# Side-chain swaps in a minibinder for a YCII-related protein

The target was a bacterial YCII-related domain-containing protein.

Target sequence: MPFCHVAITAAPDYLTRRAQHRDAHLARLMALRASGFVVGGGPAPDGKTADIFYRVPDPPDIARVVEEDPYFKGGVWTAYTPAVFDQFLEPWRQPPLVIDGSRAATIVEGRAADADMADFALVEARGAGRLLFGGFFPGGRTLAVMASADAAEAVGGLAETGFWEGQSLTARPWLYVL

Starting minibinder sequence: MDPDEEFEAKVVSRVEAGDPEFLEALRDVARVVLRAAEAGTDDLPTPATRSLSRVLRRRAGGGDLAAVTRDLLEALR

Predicted structure:
């Protein structure tokens, strides 16, 4: 069952645009999560980007799933980039919906230098609660949603292993809404 | 050294270090290999599961991969 990361760009005036669409947007995301088609989602703290993780049986459907969102239809979202995971470590459970910005995390992206041992490191981190979910894209690129909101801590937990290419690890703040 | 021998050496080194988090991760990876072997499939979802399967299959020497994998899991208890 394919899992897909969708990186989303919001309109410069998204705060104005989202006001009339937000309830429908959140209701749709919760319905998709209840049906197993959304496994995680949230915006950056500045609201200029968002990341949504979908589970879709047929990857060509991801464009339809994104473009049917009230935020896309209403121009809150202006662009998106899908990427299908080669391998995905799923979240342990569906957390409660948090829309007040209080559940912060860090998205860490990188390129594995030793894919086998980086895989062990992600499995190890999830078992310890340091990784919420994430995985590998084709070509050894990784995306890890780390539980710590401290970027240095989140990056350091992966960098210290030595299994990622030097200086390939980057961190960005993320709000774990659902 | 071939990539599978390098992988095995790294795993052995981490096992010998006794790190509890690594040992639990290795048990998790081995359980995936075991389930695939018992199901008669080569469909392994991650780099580490594929490499571990190749190493264990080589150790089985034409024998039963599931049995060798169970032995590993028993040794890691």
């Amino acid at each position: 069952m394919p899992f897909c990361h969708v990186a989303i760009t919001a309109a410069p005036d998204y705060l104005t645009r989202r006001a009339q669409h937000r309830d429908a947007h959140l209701a749709r995301l919760m319905a998709l999560r209840a049906s197993g088609f959304v496994v995680g989602g949230g915006p950056a703290p500045d609201g200029k980007t968002a990341d949504i993780f979908y589970r879709v049986p047929d990857p060509p459907d991801i464009a339809r799933v994104v473009e049917e969102d009230p935020y896309f239809k209403g121009g809150v979202w202006t662009a998106y980039t899908p990427a299908v995971f080669d391998q995905f470590l799923e979240p342990w459970r569906q957390p409660p919906l948090v829309i007040d910005g209080s559940r912060a995390a860090t998205i860490v992206e990188g390129r594995a230098a030793d894919a086998d041992m980086a895989d062990f490191a992600l499995v190890e981190a999830r078992g310890a609660g340091r990784l919420l979910f994430g995985g590998f894209f084709p070509g050894g690129r990784t995306l890890a949603v780390m539980a710590s909101a401290d970027a240095a801590e989140a990056v350091g937990g992966l960098a210290e292993t030595g299994f990622w290419e030097g200086q390939s690890l980057t961190a960005r703040p993320w709000l774990y809404v659902l | 050294m071939d990539p599978d021998e390098e992988f095995e050496a790294k795993v052995v080194s981490r096992v010998e270090a006794g790190d509890p988090e690594f040992l639990e991760a290795l048990r998790d990876v081995a359980r995936v290999v075991l389930r695939a072997a018992e199901a008669g499939t080569d469909d392994l979802p991650t780099p580490a599961t594929r490499s571990l399967s190749r190493v264990l299959r080589r150790r089985a020497g034409g024998g039963d991969l599931a049995a060798v994998t169970r032995d590993l899991l028993e040794a890691l208890r």

All structures and binding effects described here were computed, and none was measured.

## Helix 3 and the end of helix 1

Round 1 changed the binder's proline 47 to phenylalanine and threonine 49 to lysine, and our model suggested that this severely hindered recognition of the target. In helix 3, Pro47 had rested against the target's Ala115, Asp116 and Asp119, while Thr49 only grazed Asp119. The variant had no reliable placement, and either swap could have been responsible.

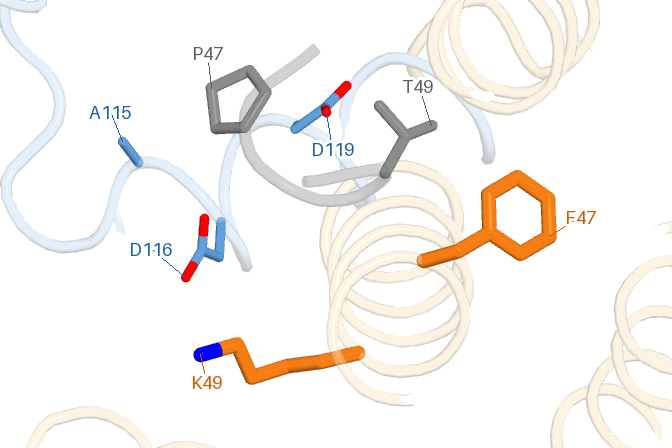
Proline 47 to phenylalanine and threonine 49 to lysine, laid onto the earlier pose by target Ala115, Asp116 and Asp119, with old side chains gray, new ones orange and target residues blue. The close-ups each come from a single predicted structure, whose polar contacts are dashed; the text counts only contacts that most of the models share.

After round 2 swapped valine 15 to leucine and aspartate 19 to glutamate, the binder was predicted to hold on more tightly than the starting design. Position 15, in helix 1, made no lasting target contact either way. Asp19, in the following loop, had sat near the target's Glu124, another negative charge, whereas Glu19 did not stay near the target. Relief of repulsion may have helped, though neither swap was tested alone. Both were carried forward in the incumbent, the best design so far.

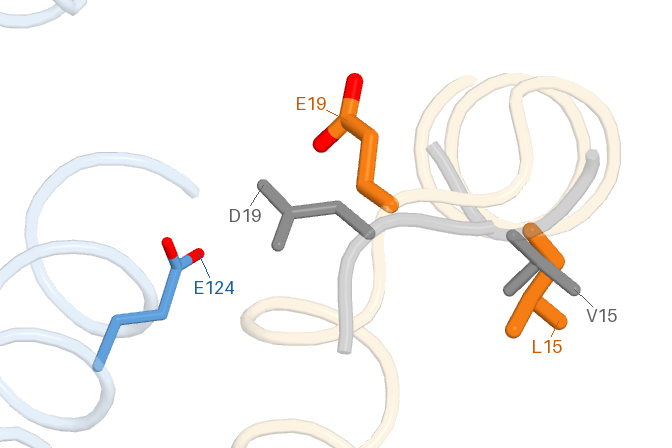
Valine 15 to leucine and aspartate 19 to glutamate, with target Glu124.

When round 3 changed alanine 48 to arginine and arginine 50 to tyrosine, predicted binding fell sharply. Ala48 had nestled against the target's Asp119 and Phe120, with a backbone hydrogen bond to Asp119, while Arg50 merely brushed the target's Asp86. No dependable pose emerged. A long arginine may have crowded the alanine's site, but the tyrosine could also have contributed.

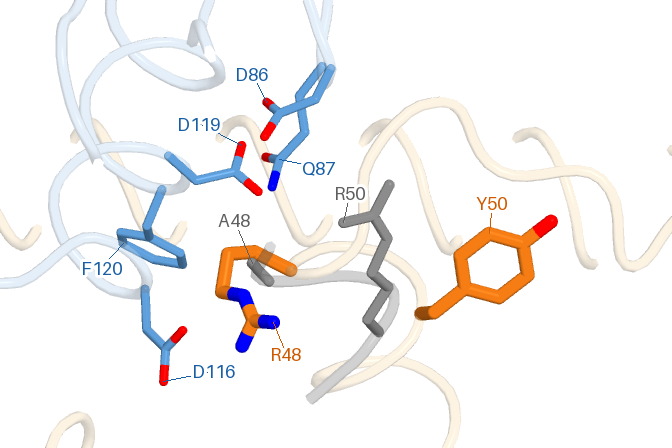
Alanine 48 to arginine and arginine 50 to tyrosine, with target Asp86, Asp116, Asp119 and Phe120.

## Position 7 and helix 2

Round 4's variant, phenylalanine 7 to leucine with aspartate 28 to isoleucine, had far weaker computed binding than the incumbent. Phe7, in helix 1, had lain against the target's Asp116, Met117 and Phe120, and Asp28, in helix 2, against the target's Val123. Leucine kept a hydrophobic side chain but gave up the flat ring. The complex became uncertain, and the two effects could not be separated.

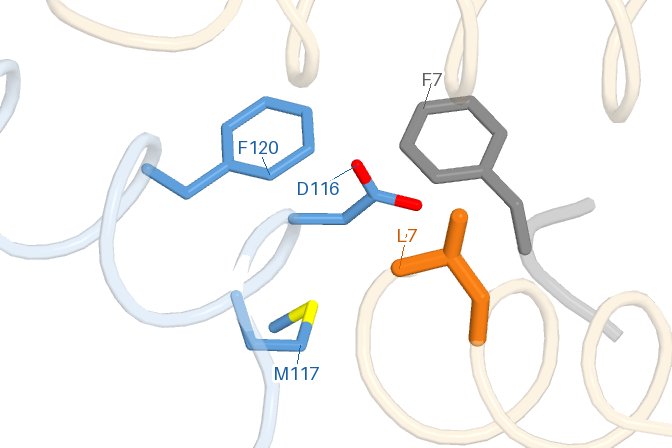
Phenylalanine 7 to leucine, with target Asp116, Met117 and Phe120.

In round 5, the model suggested that phenylalanine 7 to asparagine, on its own, greatly impaired recognition. The binder no longer docked convincingly. A small polar amide was probably a poor partner for the target's nonpolar Met117 and Phe120.

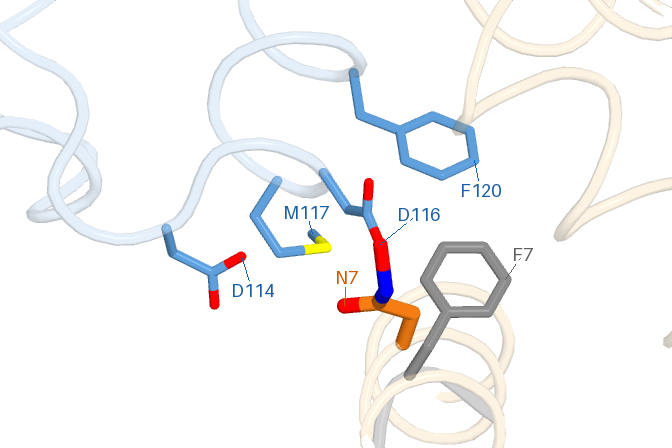
Phenylalanine 7 to asparagine, with target Asp114, Asp116, Met117 and Phe120.

After phenylalanine 7 went to methionine in round 6, the binder was expected to grip much more loosely than the incumbent. Methionine is hydrophobic and fairly large, yet it gave no trustworthy pose. The patch around the target's Phe120 apparently needed shape as well as greasiness.

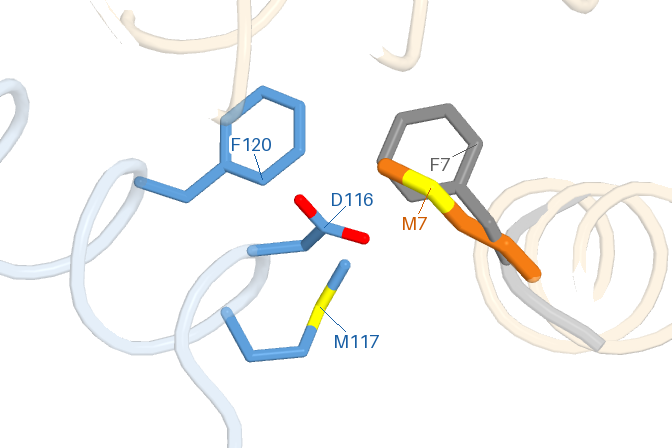
Phenylalanine 7 to methionine, laid onto the earlier pose by target Asp116, Met117 and Phe120.

With glutamate 24 to serine in round 7, predicted binding stayed about where it was. Neither side chain at this helix 2 position kept in touch with the target, so in this pose the charge seemed to matter little. The incumbent retained Glu24.

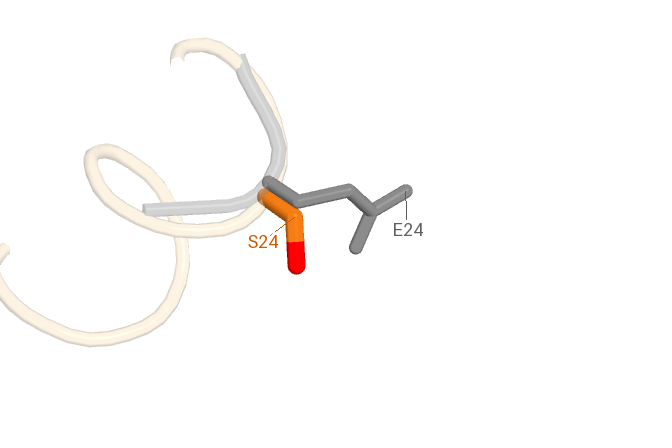
Glutamate 24 to serine, with no target residue near enough to be drawn.

The phenylalanine 7 to tyrosine variant of round 8 was modelled as binding far more weakly than the incumbent. Tyrosine preserved the ring and added only a hydroxyl, but its placement on the target was still unresolved. Perhaps the hydroxyl lacked room or a hydrogen-bonding partner. Aromatic character alone did not appear sufficient.

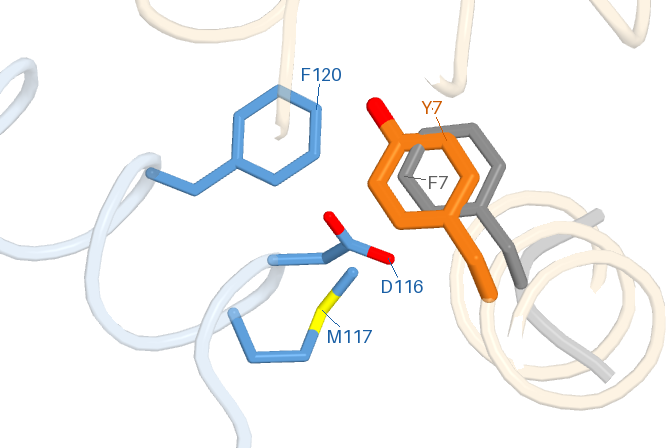
Phenylalanine 7 to tyrosine, laid onto the earlier pose by target Asp116, Met117 and Phe120.

For round 9, the model indicated that phenylalanine 7 to alanine badly weakened recognition. No credible complex formed. Alanine suits helices, so the likelier cause was the missing ring, which had covered the target's Met117 and Phe120 and may also have braced the binder's own fold.

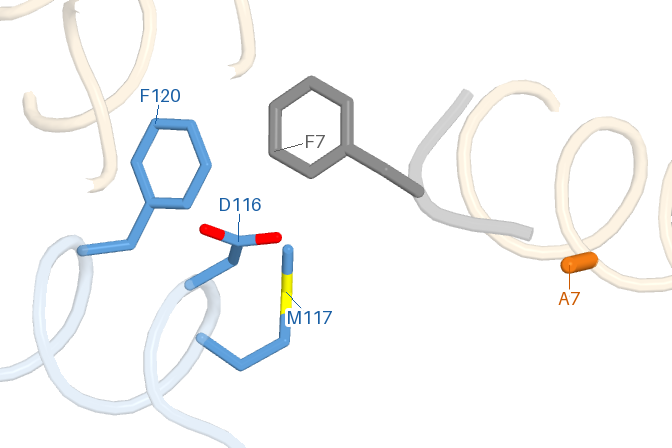
Phenylalanine 7 to alanine, laid onto the earlier pose by target Asp116, Met117 and Phe120.

## Around the target's Asp119 and Glu124

After round 10 changed proline 47 to valine, the binder's predicted hold was much looser than the incumbent's. Pro47 had touched the target's Ala115, Asp116, Asp119 and Phe136, while the valine variant could not be positioned with confidence. The two residues are similar in size, but proline restrains the backbone and often suits the start of a helix. That restraint may have been what mattered.

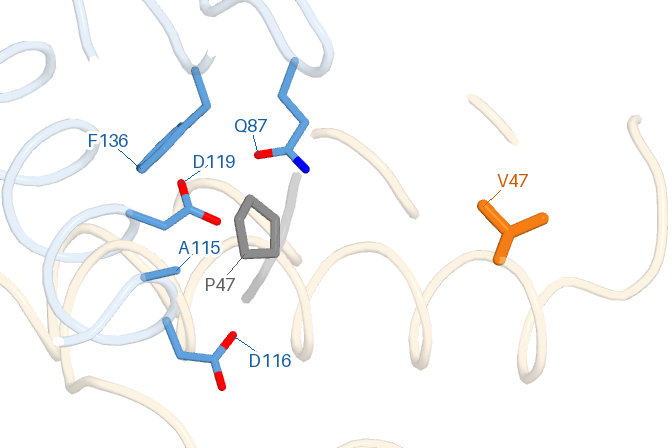
Proline 47 to valine, laid onto the earlier pose by target Ala115, Asp116, Asp119 and Phe136.

Round 11 paired arginine 14 to isoleucine with leucine 26 to valine, and computed binding dropped steeply. Arg14, in helix 1, had formed a salt bridge with the target's Glu124 and leaned on its Phe163. Leu26, in helix 2, had met the target's Phe120. One swap removed a complementary charge and the other shortened a hydrophobic side chain, so either might explain why no clear pose remained.

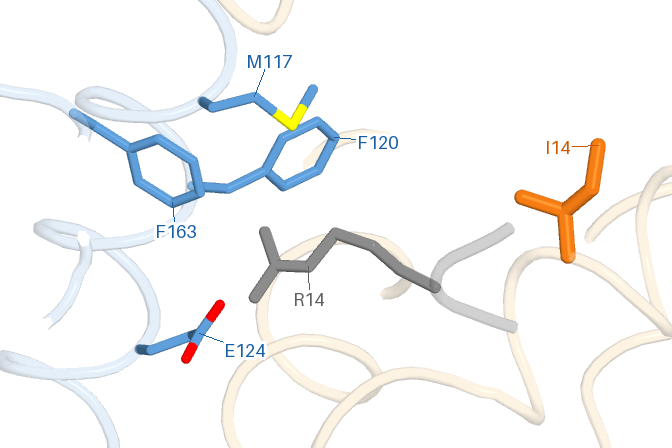
Arginine 14 to isoleucine, laid onto the earlier pose by target Met117, Phe120, Glu124 and Phe163.

Round 12's variant, aspartate 28 to alanine, was predicted to bind far more strongly than the incumbent. Asp28 had touched the target's Val123, but the pose shifted and Ala28 settled against the target's Glu124. A small, neutral side chain plausibly allowed an approach that a negative one had discouraged.

The shift reached across the interface. The binder's Lys10 gained contact with the target's Asp114 and a salt bridge to Asp116, and the binder's Arg14 traded its salt bridge with Glu124 for one with Asp114. The binder's Glu21 escaped the like charge of Glu124, while Phe7 lost touch with the target's Met117. This design became the incumbent.

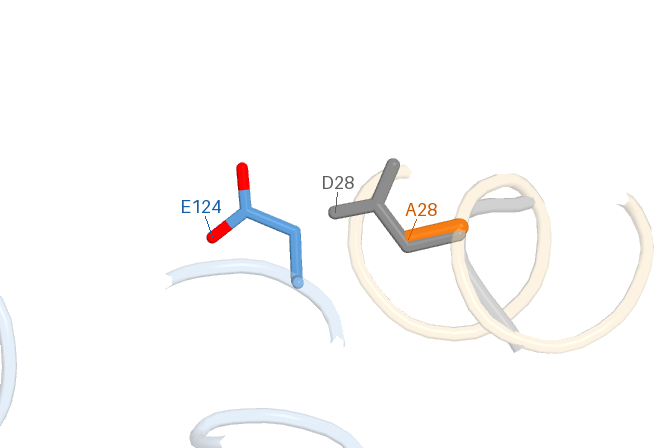
Aspartate 28 to alanine, with the old binder laid onto the new pose by target Glu124.

In round 13, our model suggested that proline 47 to threonine with alanine 48 to arginine strongly hindered recognition. In the shifted pose, Pro47 had rested on the target's Gln87, and Thr47 made hydrogen bonds to it instead. Arg48 kept the alanine's contacts with the target's Asp119 and Phe120 and added a salt bridge to Asp116. The binder's Thr49 also reached the target's Val123. However, the binder's Lys10 eased away from Asp114 and its Arg14 left Phe163. The new polar bonds seemingly did not repay the loss of proline or the disturbance to helix 1, though neither swap was isolated.

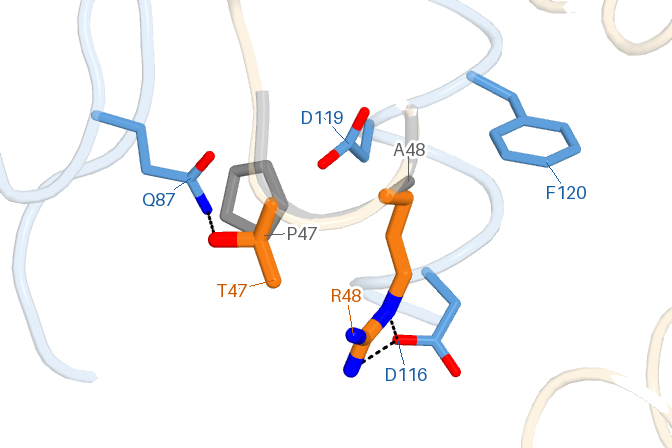
Proline 47 to threonine and alanine 48 to arginine, with target Gln87, Asp116, Asp119 and Phe120.

After proline 47 went to lysine in round 14, the binder was expected to hold the target far less tightly than the incumbent. Lys47 still touched the target's Gln87 and gained backbone hydrogen bonds to Gln87 and Asp119. In helix 1, though, Lys10 lost its close fit against the target's Asp114, and Arg14 lost both its salt bridge to Asp114 and its contact with Met117. Proline may have helped set the angle at which the whole binder sat.

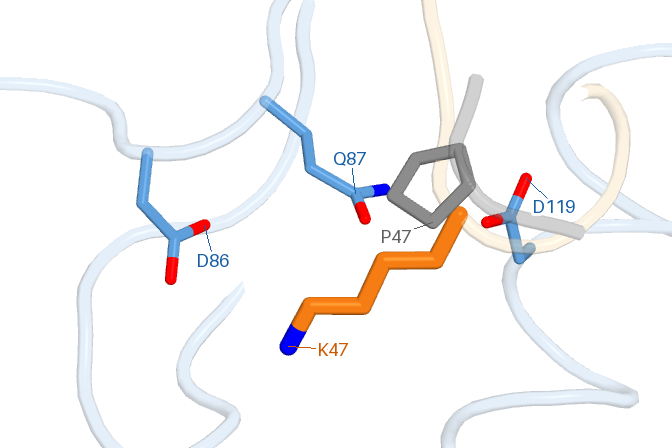
Proline 47 to lysine, with target Asp86, Gln87 and Asp119.

When round 15 changed phenylalanine 7 to proline and glutamate 24 to alanine, predicted binding fell a long way. Phe7 had been resting on the target's Asp116 and Phe120, and since the shift the binder's Glu24 had lain against the target's like-charged Glu124. The variant found no convincing pose. Proline, which removed the aromatic ring and tends to break helices from within, was the likelier cause and could have masked any benefit from Ala24.

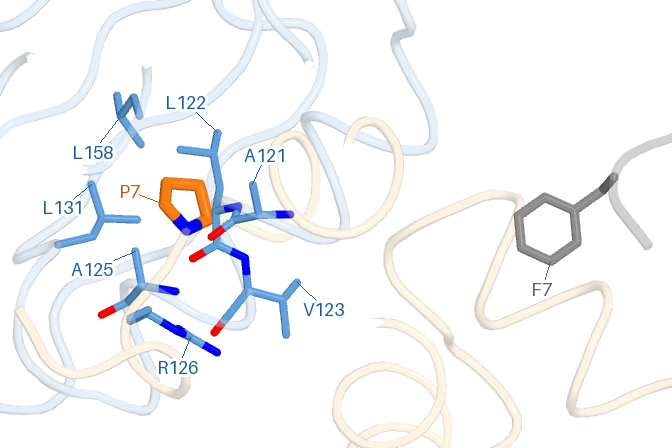
Phenylalanine 7 to proline, laid onto the earlier pose, with target Ala121, Leu122, Val123 and Arg126.

The glutamate 24 to arginine variant of round 16 had stronger predicted binding than the incumbent. Where Glu24 had faced a like charge, Arg24 formed salt bridges with the target's Glu124 and Glu160, and the binder's Thr49 gained contact with Val123. Arg24 also came near the target's positive Arg130, but attraction apparently outweighed that repulsion. A position that had seemed indifferent in round 7 mattered in the shifted pose, and the swap was kept.

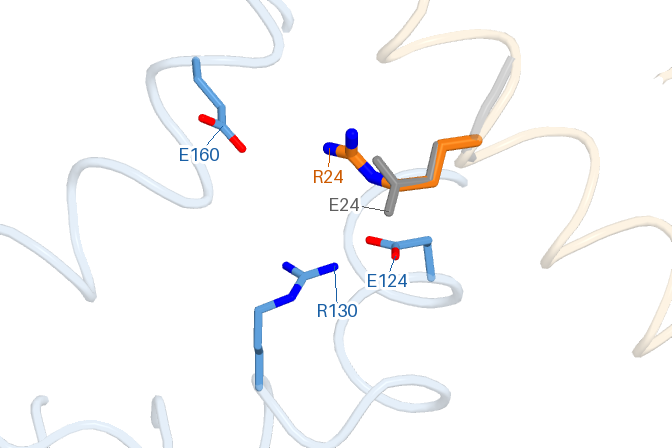
Glutamate 24 to arginine, with target Glu124, Arg130 and Glu160.

## The whole interface

The best design came from round 16 and carried Leu15, Glu19, Arg24 and Ala28. It had a confidently modelled interface and was predicted to bind far better than the starting design.

Final sequence: MDPDEEFEAKVVSRLEAGEPEFLRALRAVARVVLRAAEAGTDDLPTPATRSLSRVLRRRAGGGDLAAVTRDLLEALR

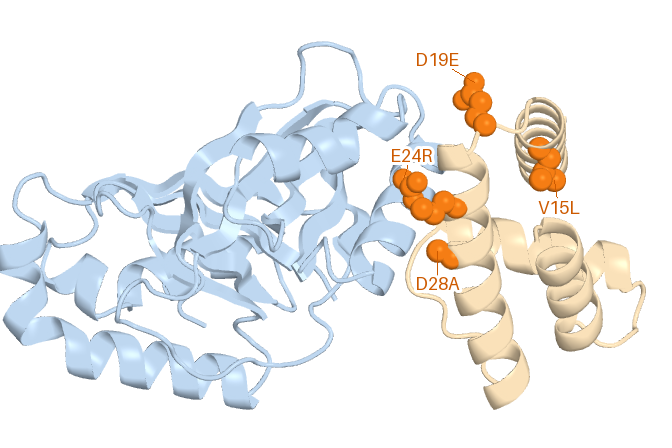
The final complex, with the target pale blue, the binder pale orange and side chains that differ from the start as orange spheres.

The predictions favored a hydrophobic cover over the target's Phe120, supplied by the binder's Phe7, Phe22, Ala25, Leu26, Val29 and Ala48. Position 7 needed phenylalanine itself, since smaller, flexible, polar and hydroxylated replacements all fared poorly.

At the start of helix 3, they favored Pro47 against the target's Gln87, flanked by Thr46 and Ala48, both hydrogen-bonded to the target's Asp119. Thr46 was never varied, and arginine at position 48 appeared only in unsuccessful pairs.

Around this center, the predictions favored positive binder residues facing the target's acids: Lys10 and Arg14 toward Asp114, Lys10 also toward Asp116, and Arg24 toward Glu124 and Glu160. Position 28 did best small and neutral. They argued against placing negative side chains beside the target's Glu124, replacing Phe7 or Pro47, and gaining local polar bonds at the expense of contacts elsewhere.